# Designing a minibinder for an actinomycete polyketide cyclase/dehydrase

The target is a polyketide cyclase/dehydrase/lipid transport protein from Actinomycetes.

Target sequence: MLSASLSMSTTIDAPPAVVWRVLTGLSDYGSWNPYYPRAEGDLAEGGTITLHAALPGGRSGVGRCRIRTVCPQEELRWTSHLFLPGIMDADHRFRLVRVESGRTRLEQDETLRGLLIPVAGNIVAQIRQGCEAMAEALRARAEEIPPDDLG

Starting binder sequence: DEPESGVRYANYGGRDLRLEISEDDDRNSIEVYDEDDDLRLSLEVERLDDDEVVVTVSEDDGSVTFEGPRDVGEDVFFRVADFLKESLKR

Backbone model:
């Protein structure tokens, strides 16, 4: 089975608790997230969320994701698949690493697998762009939040 | 190999699904319908020229377009067709 992967890292001047709050606040995505302007569902392990993606050319898409890992302030991981597993499956991980007091490194990794991979080059590029835009917007949002407002 | 044209019936996850496979000069398609005749998945390979195809996959309210060399895209189509036939058998 063929696969494609992408990874990126973004340094955020905010502690992991703040970054985590922004990342997991699905109902607020519409106020900051250019890649997923809307998201809803159950962010607990084993839960399902729905991500409403903004795609190039003014297009939109909907992804249903199963939450695989929720380690507060450390890791959020989800998987999804197109129609049936094996056609096009995605596994995405956010990892938060404290670099220093008040600073977090956000790591994103995604692996795509399935029968559509041989023709998926343009989709992989779109996903990379979206994840990069999300990371920059997450950084900007998290850096606006005062440390005292960790509620 | 090109997928066979026609209509096939299958069951998946307790649901009866119907596969429709079409072959035209410039286009091959697979459509999966549920018992209410609602389209659940559509896969189409459109030949742009001798060298390239566009593969369009539609599910729910959205679609995603893939592009690639013709022989690669046609191979992908047949592999997905075979996969669906096998996965949707009773």
């Amino acid at each position: 089975m063929l696969s494609a992967s992408l990874s990126m890292s973004t340094t955020i001047d905010a502690p992991p608790a703040v970054v985590w709050r922004v990342l997991t606040g699905l109902s607020d995505y519409g106020s900051w997230n250019p890649y997923y302007p809307r998201a809803e569902g159950d962010l607990a392990e084993g839960g399902t969320i729905t991500l409403h993606a903004a795609l190039p050319g003014g297009r939109s898409g909907v992804g249903r994701c199963r939450i695989r890992t929720v380690c507060p302030q450390e890791e959020l991981r989800w998987t999804s698949h197109l129609f049936l597993p094996g056609i096009m499956d995605a596994d995405h991980r956010f990892r938060l690493v404290r670099v220093e007091s008040g600073r977090t490194r956000l790591e994103q990794d995604e692996t795509l697998r399935g029968l559509l991979i041989p023709v998926a080059g343009n989709i992989v590029a779109q996903i990379r762009q979206g994840c990069e835009a999300m990371a920059e917007a997450l950084r900007a949002r998290a850096e606006e939040i005062p440390p005292d407002d960790l509620g | 190999d090109e997928p066979e044209s026609g209509v096939r019936y299958a069951n998946y996850g307790g649901r009866d699904l119907r596969l429709e496979i079409s072959e035209d000069d410039d286009r091959n398609s697979i459509e999966v319908y549920d018992e209410d005749d609602d389209l659940r998945l559509s896969l189409e390979v459109e030949r742009l020229d001798d060298d390239e195809v566009v593969v369009t996959v539609s599910e729910d309210d959205g679609s995603v377009t893939f592009e690639g060399p013709r022989d690669v895209g046609e191979d992908v189509f047949f592999r997905v067709a075979d996969f669906l036939k096998e996965s949707l058998k009773r």

Every structure here, and every gain, loss or tie in binding, is a computed estimate rather than a measurement.

## The binder's helix and sixth strand

The first mutant changes binder leucine 17 to isoleucine and valine 76 to methionine. Leu17, in the second strand, grazes the target's Phe83, while helical Val76 rests against its Leu116, Pro118 and Val119. Will the swaps strengthen predicted binding?

Result: No, it is far weaker than for the starting design, which remains the current lead. No reliable complex emerges. Methionine may be too long for this site, but either swap could be responsible.

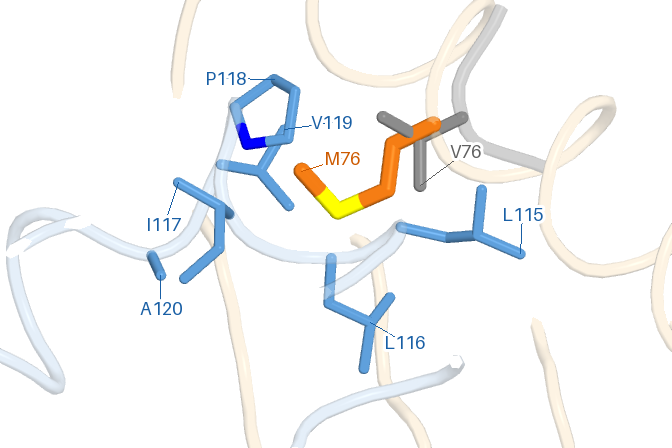
Valine 76 to methionine, overlaid on the earlier pose near target Leu116, Pro118 and Val119, with the old side chain gray, the new one orange and target residues blue. Dashes in these pictures mark polar contacts in a single prediction; the description keeps to bonds found in a majority of the models.

The binder's helical Leu84 touches the target's Phe83. How does changing leucine 84 to phenylalanine compare with the current lead in predicted affinity?

Result: It falls far short, with no dependable placement on the target. A rigid ring probably fits poorly where the smaller leucine sits.

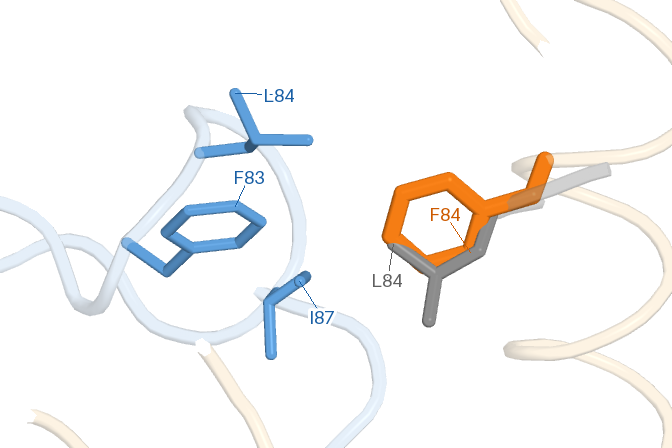
Binder leucine 84 to phenylalanine, beside target Phe83, Leu84 and Ile87.

In the binder's sixth strand, Glu67 only brushes the target's Val119 and Asn122. Is predicted binding preserved on changing glutamate 67 to aspartate?

Result: Yes, essentially preserved, and the swap is not kept. Aspartate retains the charge and the same faint contacts, so length seems to matter little here.

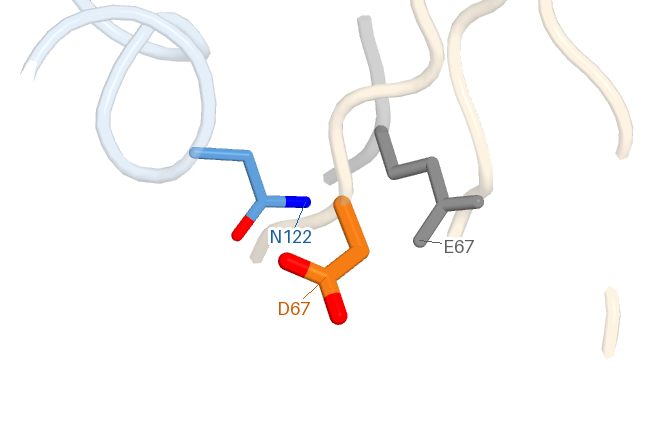
Glutamate 67 to aspartate, near target Asn122.

Gly62, in the same binder strand, has no lasting contact with the target. Will changing glycine 62 to asparagine let the modelled binder engage more strongly?

Result: Yes, far more strongly, and this mutant becomes the current lead. Asn62 hydrogen-bonds to the backbone of the target's Val62 and lies against Gly61 and Val62. A short amide suits exposed backbone groups, and it probably adds an anchor on this target strand.

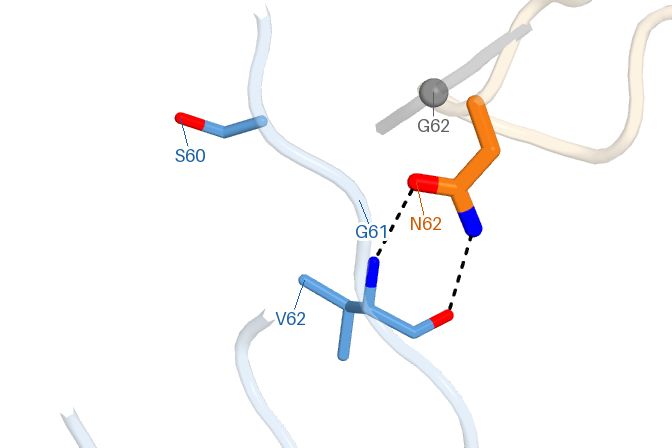
Binder glycine 62 to asparagine, beside target Ser60, Gly61 and Val62.

## The face of the binder's sheet

Binder Val32, in the third strand, meets the target's Phe83, and binder Phe66 covers its helical Val119, Ala120 and Ile123. How does predicted affinity compare after changing valine 32 to glutamate and phenylalanine 66 to leucine?

Result: It falls far short of the current lead, and no credible pose is found. Burying a charge against an aromatic ring is a plausible cost, though this mutant cannot separate the swaps.

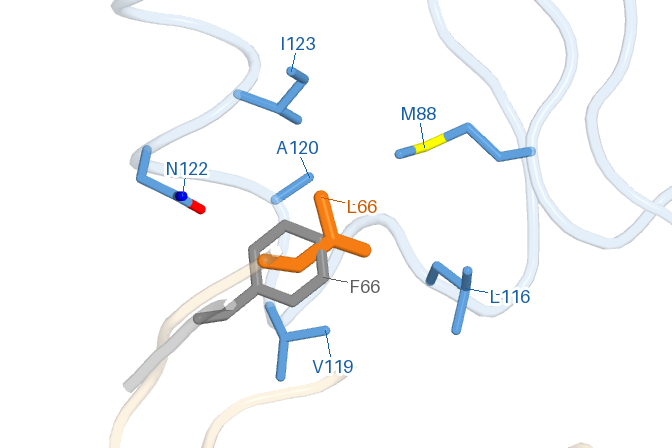
Phenylalanine 66 to leucine, near target Val119, Ala120 and Ile123.

Glu59, in the binder's fifth strand, touches the target's Leu82 and Phe83 and hydrogen-bonds to the latter's backbone. Binder Val76 meets target Leu116 and Pro118. Does predicted binding survive changing glutamate 59 to aspartate and valine 76 to tyrosine?

Result: No, it is greatly reduced, leaving the pose uncertain. Aspartate might not reach the backbone, or tyrosine might crowd the target's loop. Both larger residues tried at position 76 fare badly, but each comes with another swap.

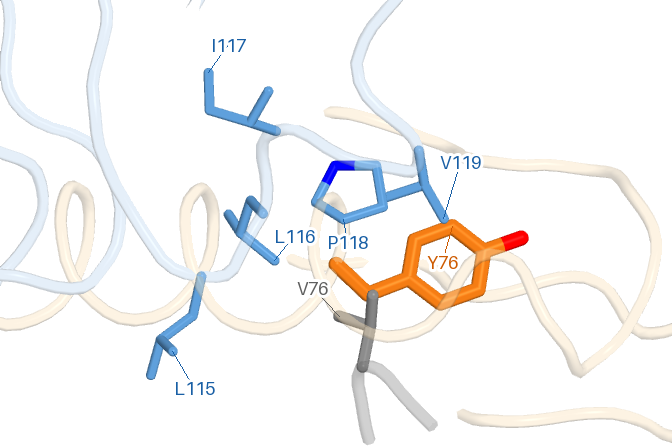
Valine 76 to tyrosine, overlaid on the earlier pose near target Leu116, Pro118 and Val119.

The next mutant changes binder glutamate 59 to alanine and valine 64 to methionine. Glu59 holds the contacts just described, and Val64, in the sixth strand, touches the target's Ile123. Is the binder expected to engage more strongly?

Result: Yes, more strongly, and both swaps enter the current lead. Ala59 keeps only the Leu82 contact, while Met64 spans target Val119, Ala120 and Ile123. Binder Asp60 now hydrogen-bonds to the backbone of target Phe83, Arg40 leans on that residue, and Asp61 meets target Val62. Meanwhile, binder Phe66 lets go of Ala120 and Ile123, and Val76 of Leu116.

Flexible methionine may cover the hydrophobic patch better, and alanine may make room for the rearrangement. Neither can be credited alone.

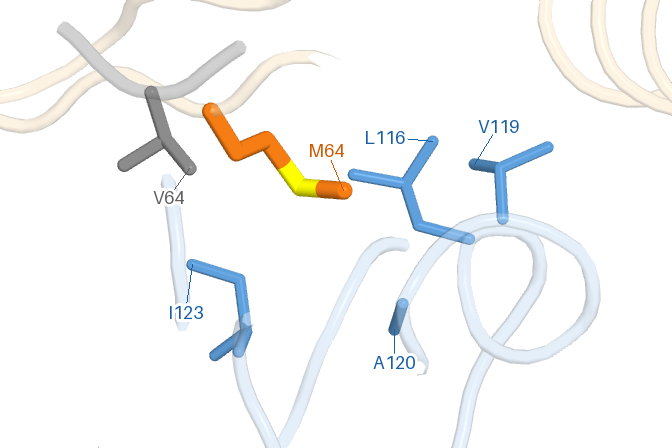
Valine 64 to methionine, near target Val119, Ala120 and Ile123.

Binder Ala59 now touches the target's Leu82, and Asp60, in the adjoining loop, bonds to the target's Phe83 backbone. Where does changing alanine 59 to isoleucine and aspartate 60 to valine leave predicted affinity?

Result: Far below the current lead. Ile59 still meets Leu82, but Val60 makes no lasting contact, as its side chain cannot hydrogen-bond. Binder Asp61 also loses target Val62, and Asn62 loses its bond there. Either swap may unsettle this run of polar contacts.

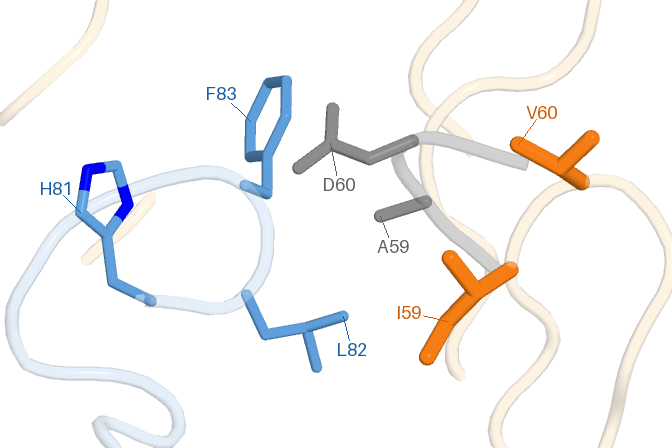
Alanine 59 to isoleucine and aspartate 60 to valine, near target His81, Leu82 and Phe83.

## The target's loops and adjoining strand

In the binder's helix, Gly73 skims the target's Val119, and Phe83 nestles against the target's Leu84, Ile87 and Leu115. Is predicted binding preserved on changing glycine 73 to arginine and phenylalanine 83 to methionine?

Result: No, it is much reduced, and no trustworthy complex forms. Arginine may lack room, or methionine may not replace a broad ring bridging two target loops.

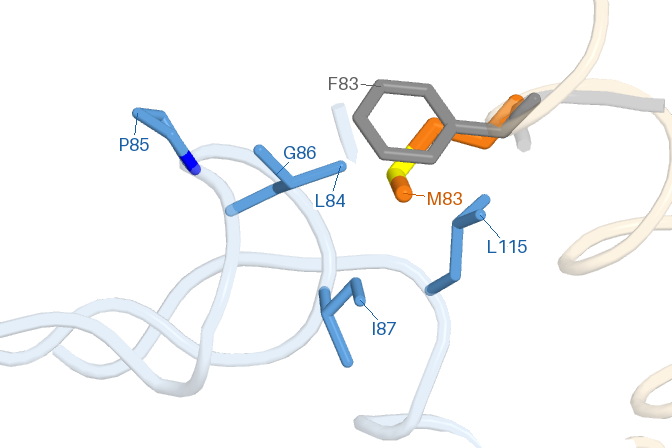
Binder phenylalanine 83 to methionine, near target Leu84, Ile87 and Leu115.

Binder Asn62 lies against target Gly61 and Val62, bonding to the latter's backbone. Will changing asparagine 62 to glutamine strengthen the modelled interaction?

Result: No, it is far weaker, with no convincing pose. Glutamine offers the same amide one carbon farther out. Since glycine also does much worse than asparagine, the site appears to need that group at just the right reach.

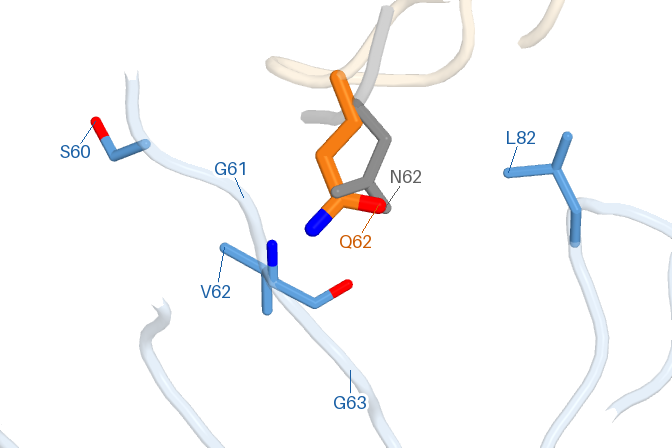
Binder asparagine 62 to glutamine, overlaid on the earlier pose near target Gly61, Val62 and Leu82.

## Around the target's Phe83 and Val119

Arg40, in the binder's fourth strand, leans on the target's Phe83. How does changing arginine 40 to glutamine compare with the current lead in predicted affinity?

Result: It falls short. Gln40 merely grazes target Leu84. Binder Val32 loses target Phe83, Asp60 loses its backbone bond, and Ala59 loses Leu82. Instead, binder Leu17 and Val32 meet target Leu84, and Tyr12 bonds to the Pro85 backbone. Arginine's long, flat-tipped side chain suits an aromatic neighbour and may hold this loop in register.

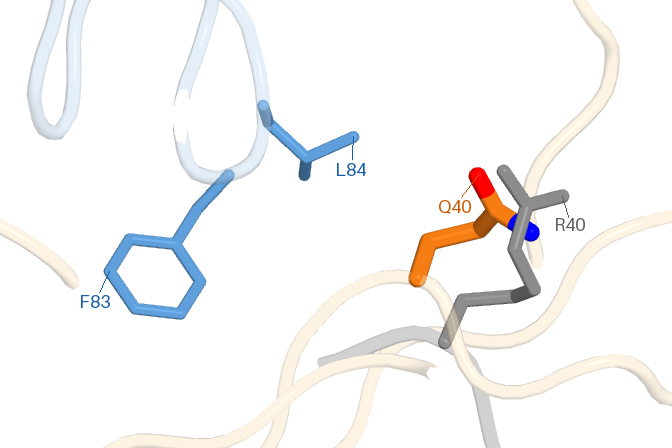
Arginine 40 to glutamine, beside target Phe83 and Leu84.

Thr65, in the binder's sixth strand, has only a glancing contact with the target's Asn122. Does predicted binding hold up on changing threonine 65 to phenylalanine?

Result: No, it is reduced. Phe65 makes a backbone hydrogen bond to Asn122, and binder Leu84 gains contact with target Phe83, so the contacts do not explain the drop.

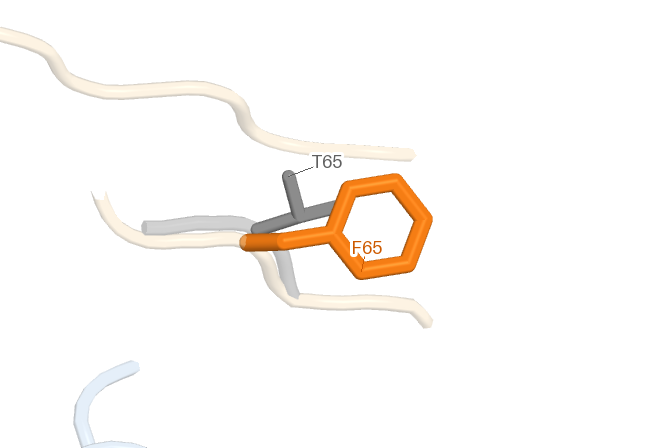
Threonine 65 to phenylalanine, with no target residue close enough to be drawn.

Binder Val32 sits against the target's Phe83. Will changing valine 32 to alanine give stronger predicted engagement?

Result: No, it is weaker. Ala32 loses touch with the target, binder Arg40 and Asp60 release target Phe83, and Ala59 releases Leu82. New contacts link binder Tyr12 to the target's Pro85 backbone, Leu41 to its Leu84, and Val57 to its Phe83. The shift resembles that with Gln40, suggesting that valine's hydrophobic bulk helps seat the ring.

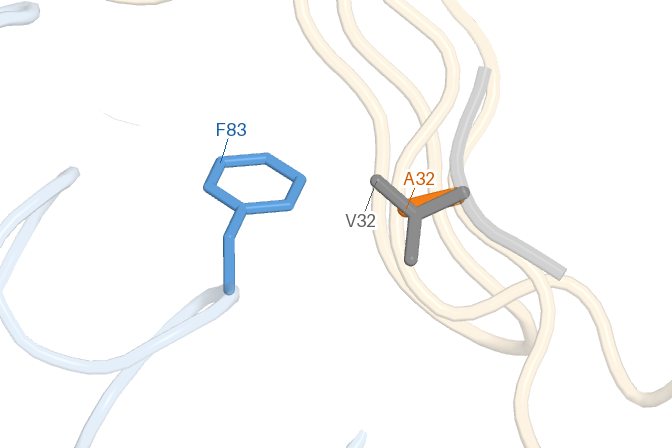
Valine 32 to alanine, beside target Phe83.

Binder Phe66 now rests only on the target's Val119. How does modelled affinity compare after changing phenylalanine 66 to serine?

Result: It closely matches the current lead, which stays unchanged. Ser66 hydrogen-bonds to the Val119 backbone, and binder Val55 picks up contact with that residue. The ring may be dispensable with Met64 covering the patch. This hints that Glu32 caused the earlier double mutant's decline, although that mutant lacked Met64.

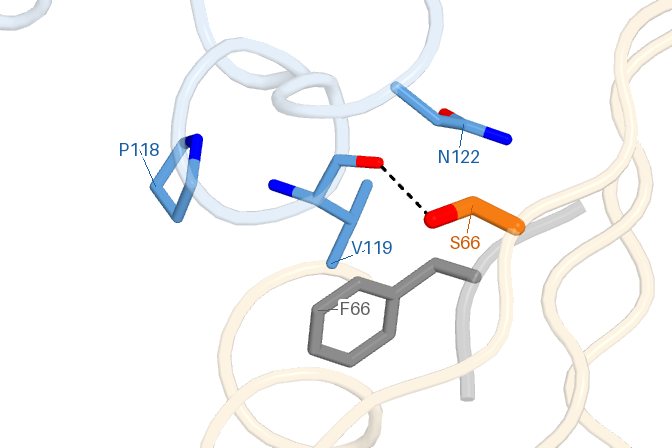
Phenylalanine 66 to serine, near target Pro118, Val119 and Asn122.

Leu41, in the binder's fourth strand, touches the target's Phe83, while its terminal Arg90 has no stable contact. Is predicted binding preserved on changing leucine 41 to phenylalanine and arginine 90 to glutamine?

Result: Yes, essentially preserved, and neither swap is kept. Phe41 reaches target Ile87 as well as Phe83, and Gln90 stays uninvolved. Binder Met64 trades Val119 and Ala120 for Leu82, while Phe66 regains Ala120 and Ile123. The hydrophobic contacts seem to be redistributed without net benefit.

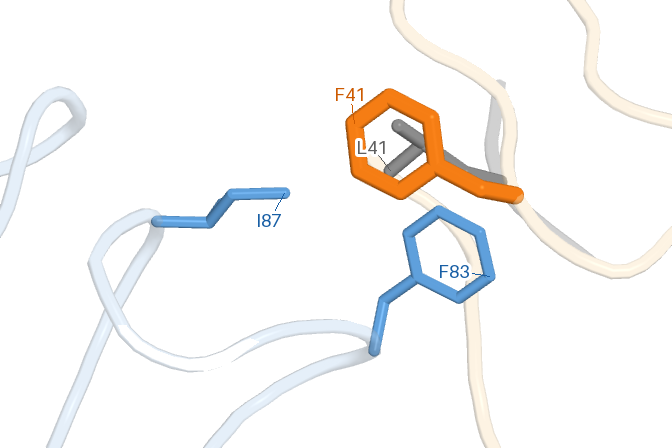
Leucine 41 to phenylalanine, beside target Phe83 and Ile87.

Val72, in the binder's helix, rests against the target's Pro118. Will changing valine 72 to tyrosine let the modelled binder engage more strongly?

Result: No, far less strongly, and its position on the target becomes unreliable. Aromatic rings often pair well with proline, but this spot probably has room only for something compact.

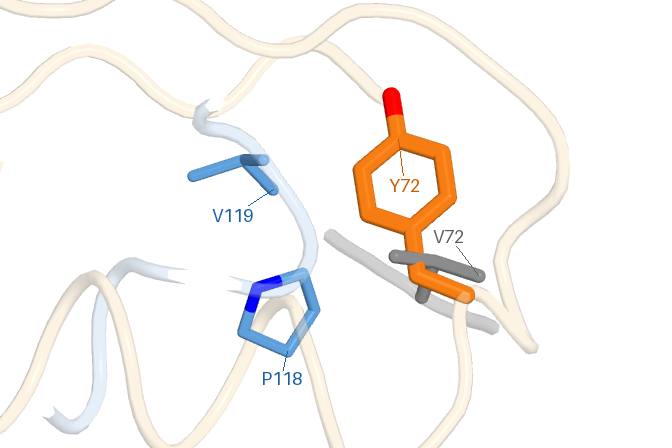
Valine 72 to tyrosine, overlaid on the earlier pose near target Pro118 and Val119.

## The whole interface

The best design carries glycine 62 to asparagine, glutamate 59 to alanine and valine 64 to methionine. It is predicted to bind far better than the start, with a confidently modelled interface.

Final binder sequence: DEPESGVRYANYGGRDLRLEISEDDDRNSIEVYDEDDDLRLSLEVERLDDDEVVVTVSADDNSMTFEGPRDVGEDVFFRVADFLKESLKR

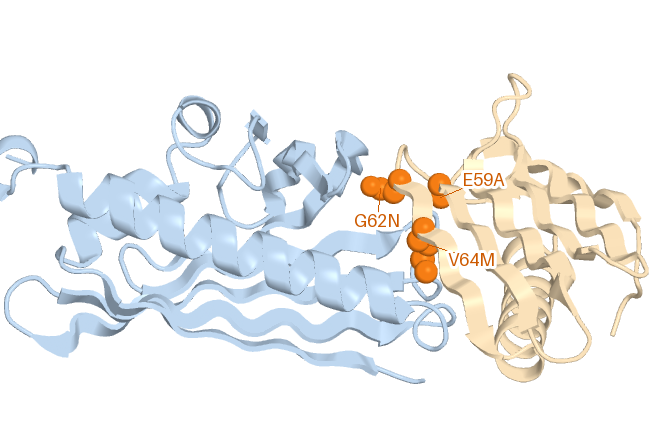
The final complex, with the target pale blue, the binder pale orange and the side chains that differ from the start as orange spheres.

The predictions favor a largely hydrophobic surface with precisely placed polar anchors. The clearest anchor is binder Asn62, whose short amide reaches the target's Val62 backbone. The target's Phe83 is best served by binder Val32 and Arg40 around its side chain, with Leu17 and Leu41 nearby and Asp60 at its backbone. Binder Ala59 and Met64 are favored as a pair, one small against target Leu82 and the other long and nonpolar across Val119, Ala120 and Ile123.

On the binder's helix, the predictions favor keeping compact Val72 and Val76 against target Pro118 and Val119, aromatic Phe83 against the target's loops, and leucine at 84. The evidence for positions 76 and 83 comes only from paired swaps. Binder positions 41, 66, 67 and 90 tolerate the neutral swaps tried.

The predictions disfavor aromatic rings at binder positions 65, 72 and 84, a longer amide at 62, and smaller side chains at 32 and 40. Less certainly, they also argue against a charge at 32 and the loss of the hydrogen-bonding side chain at 60.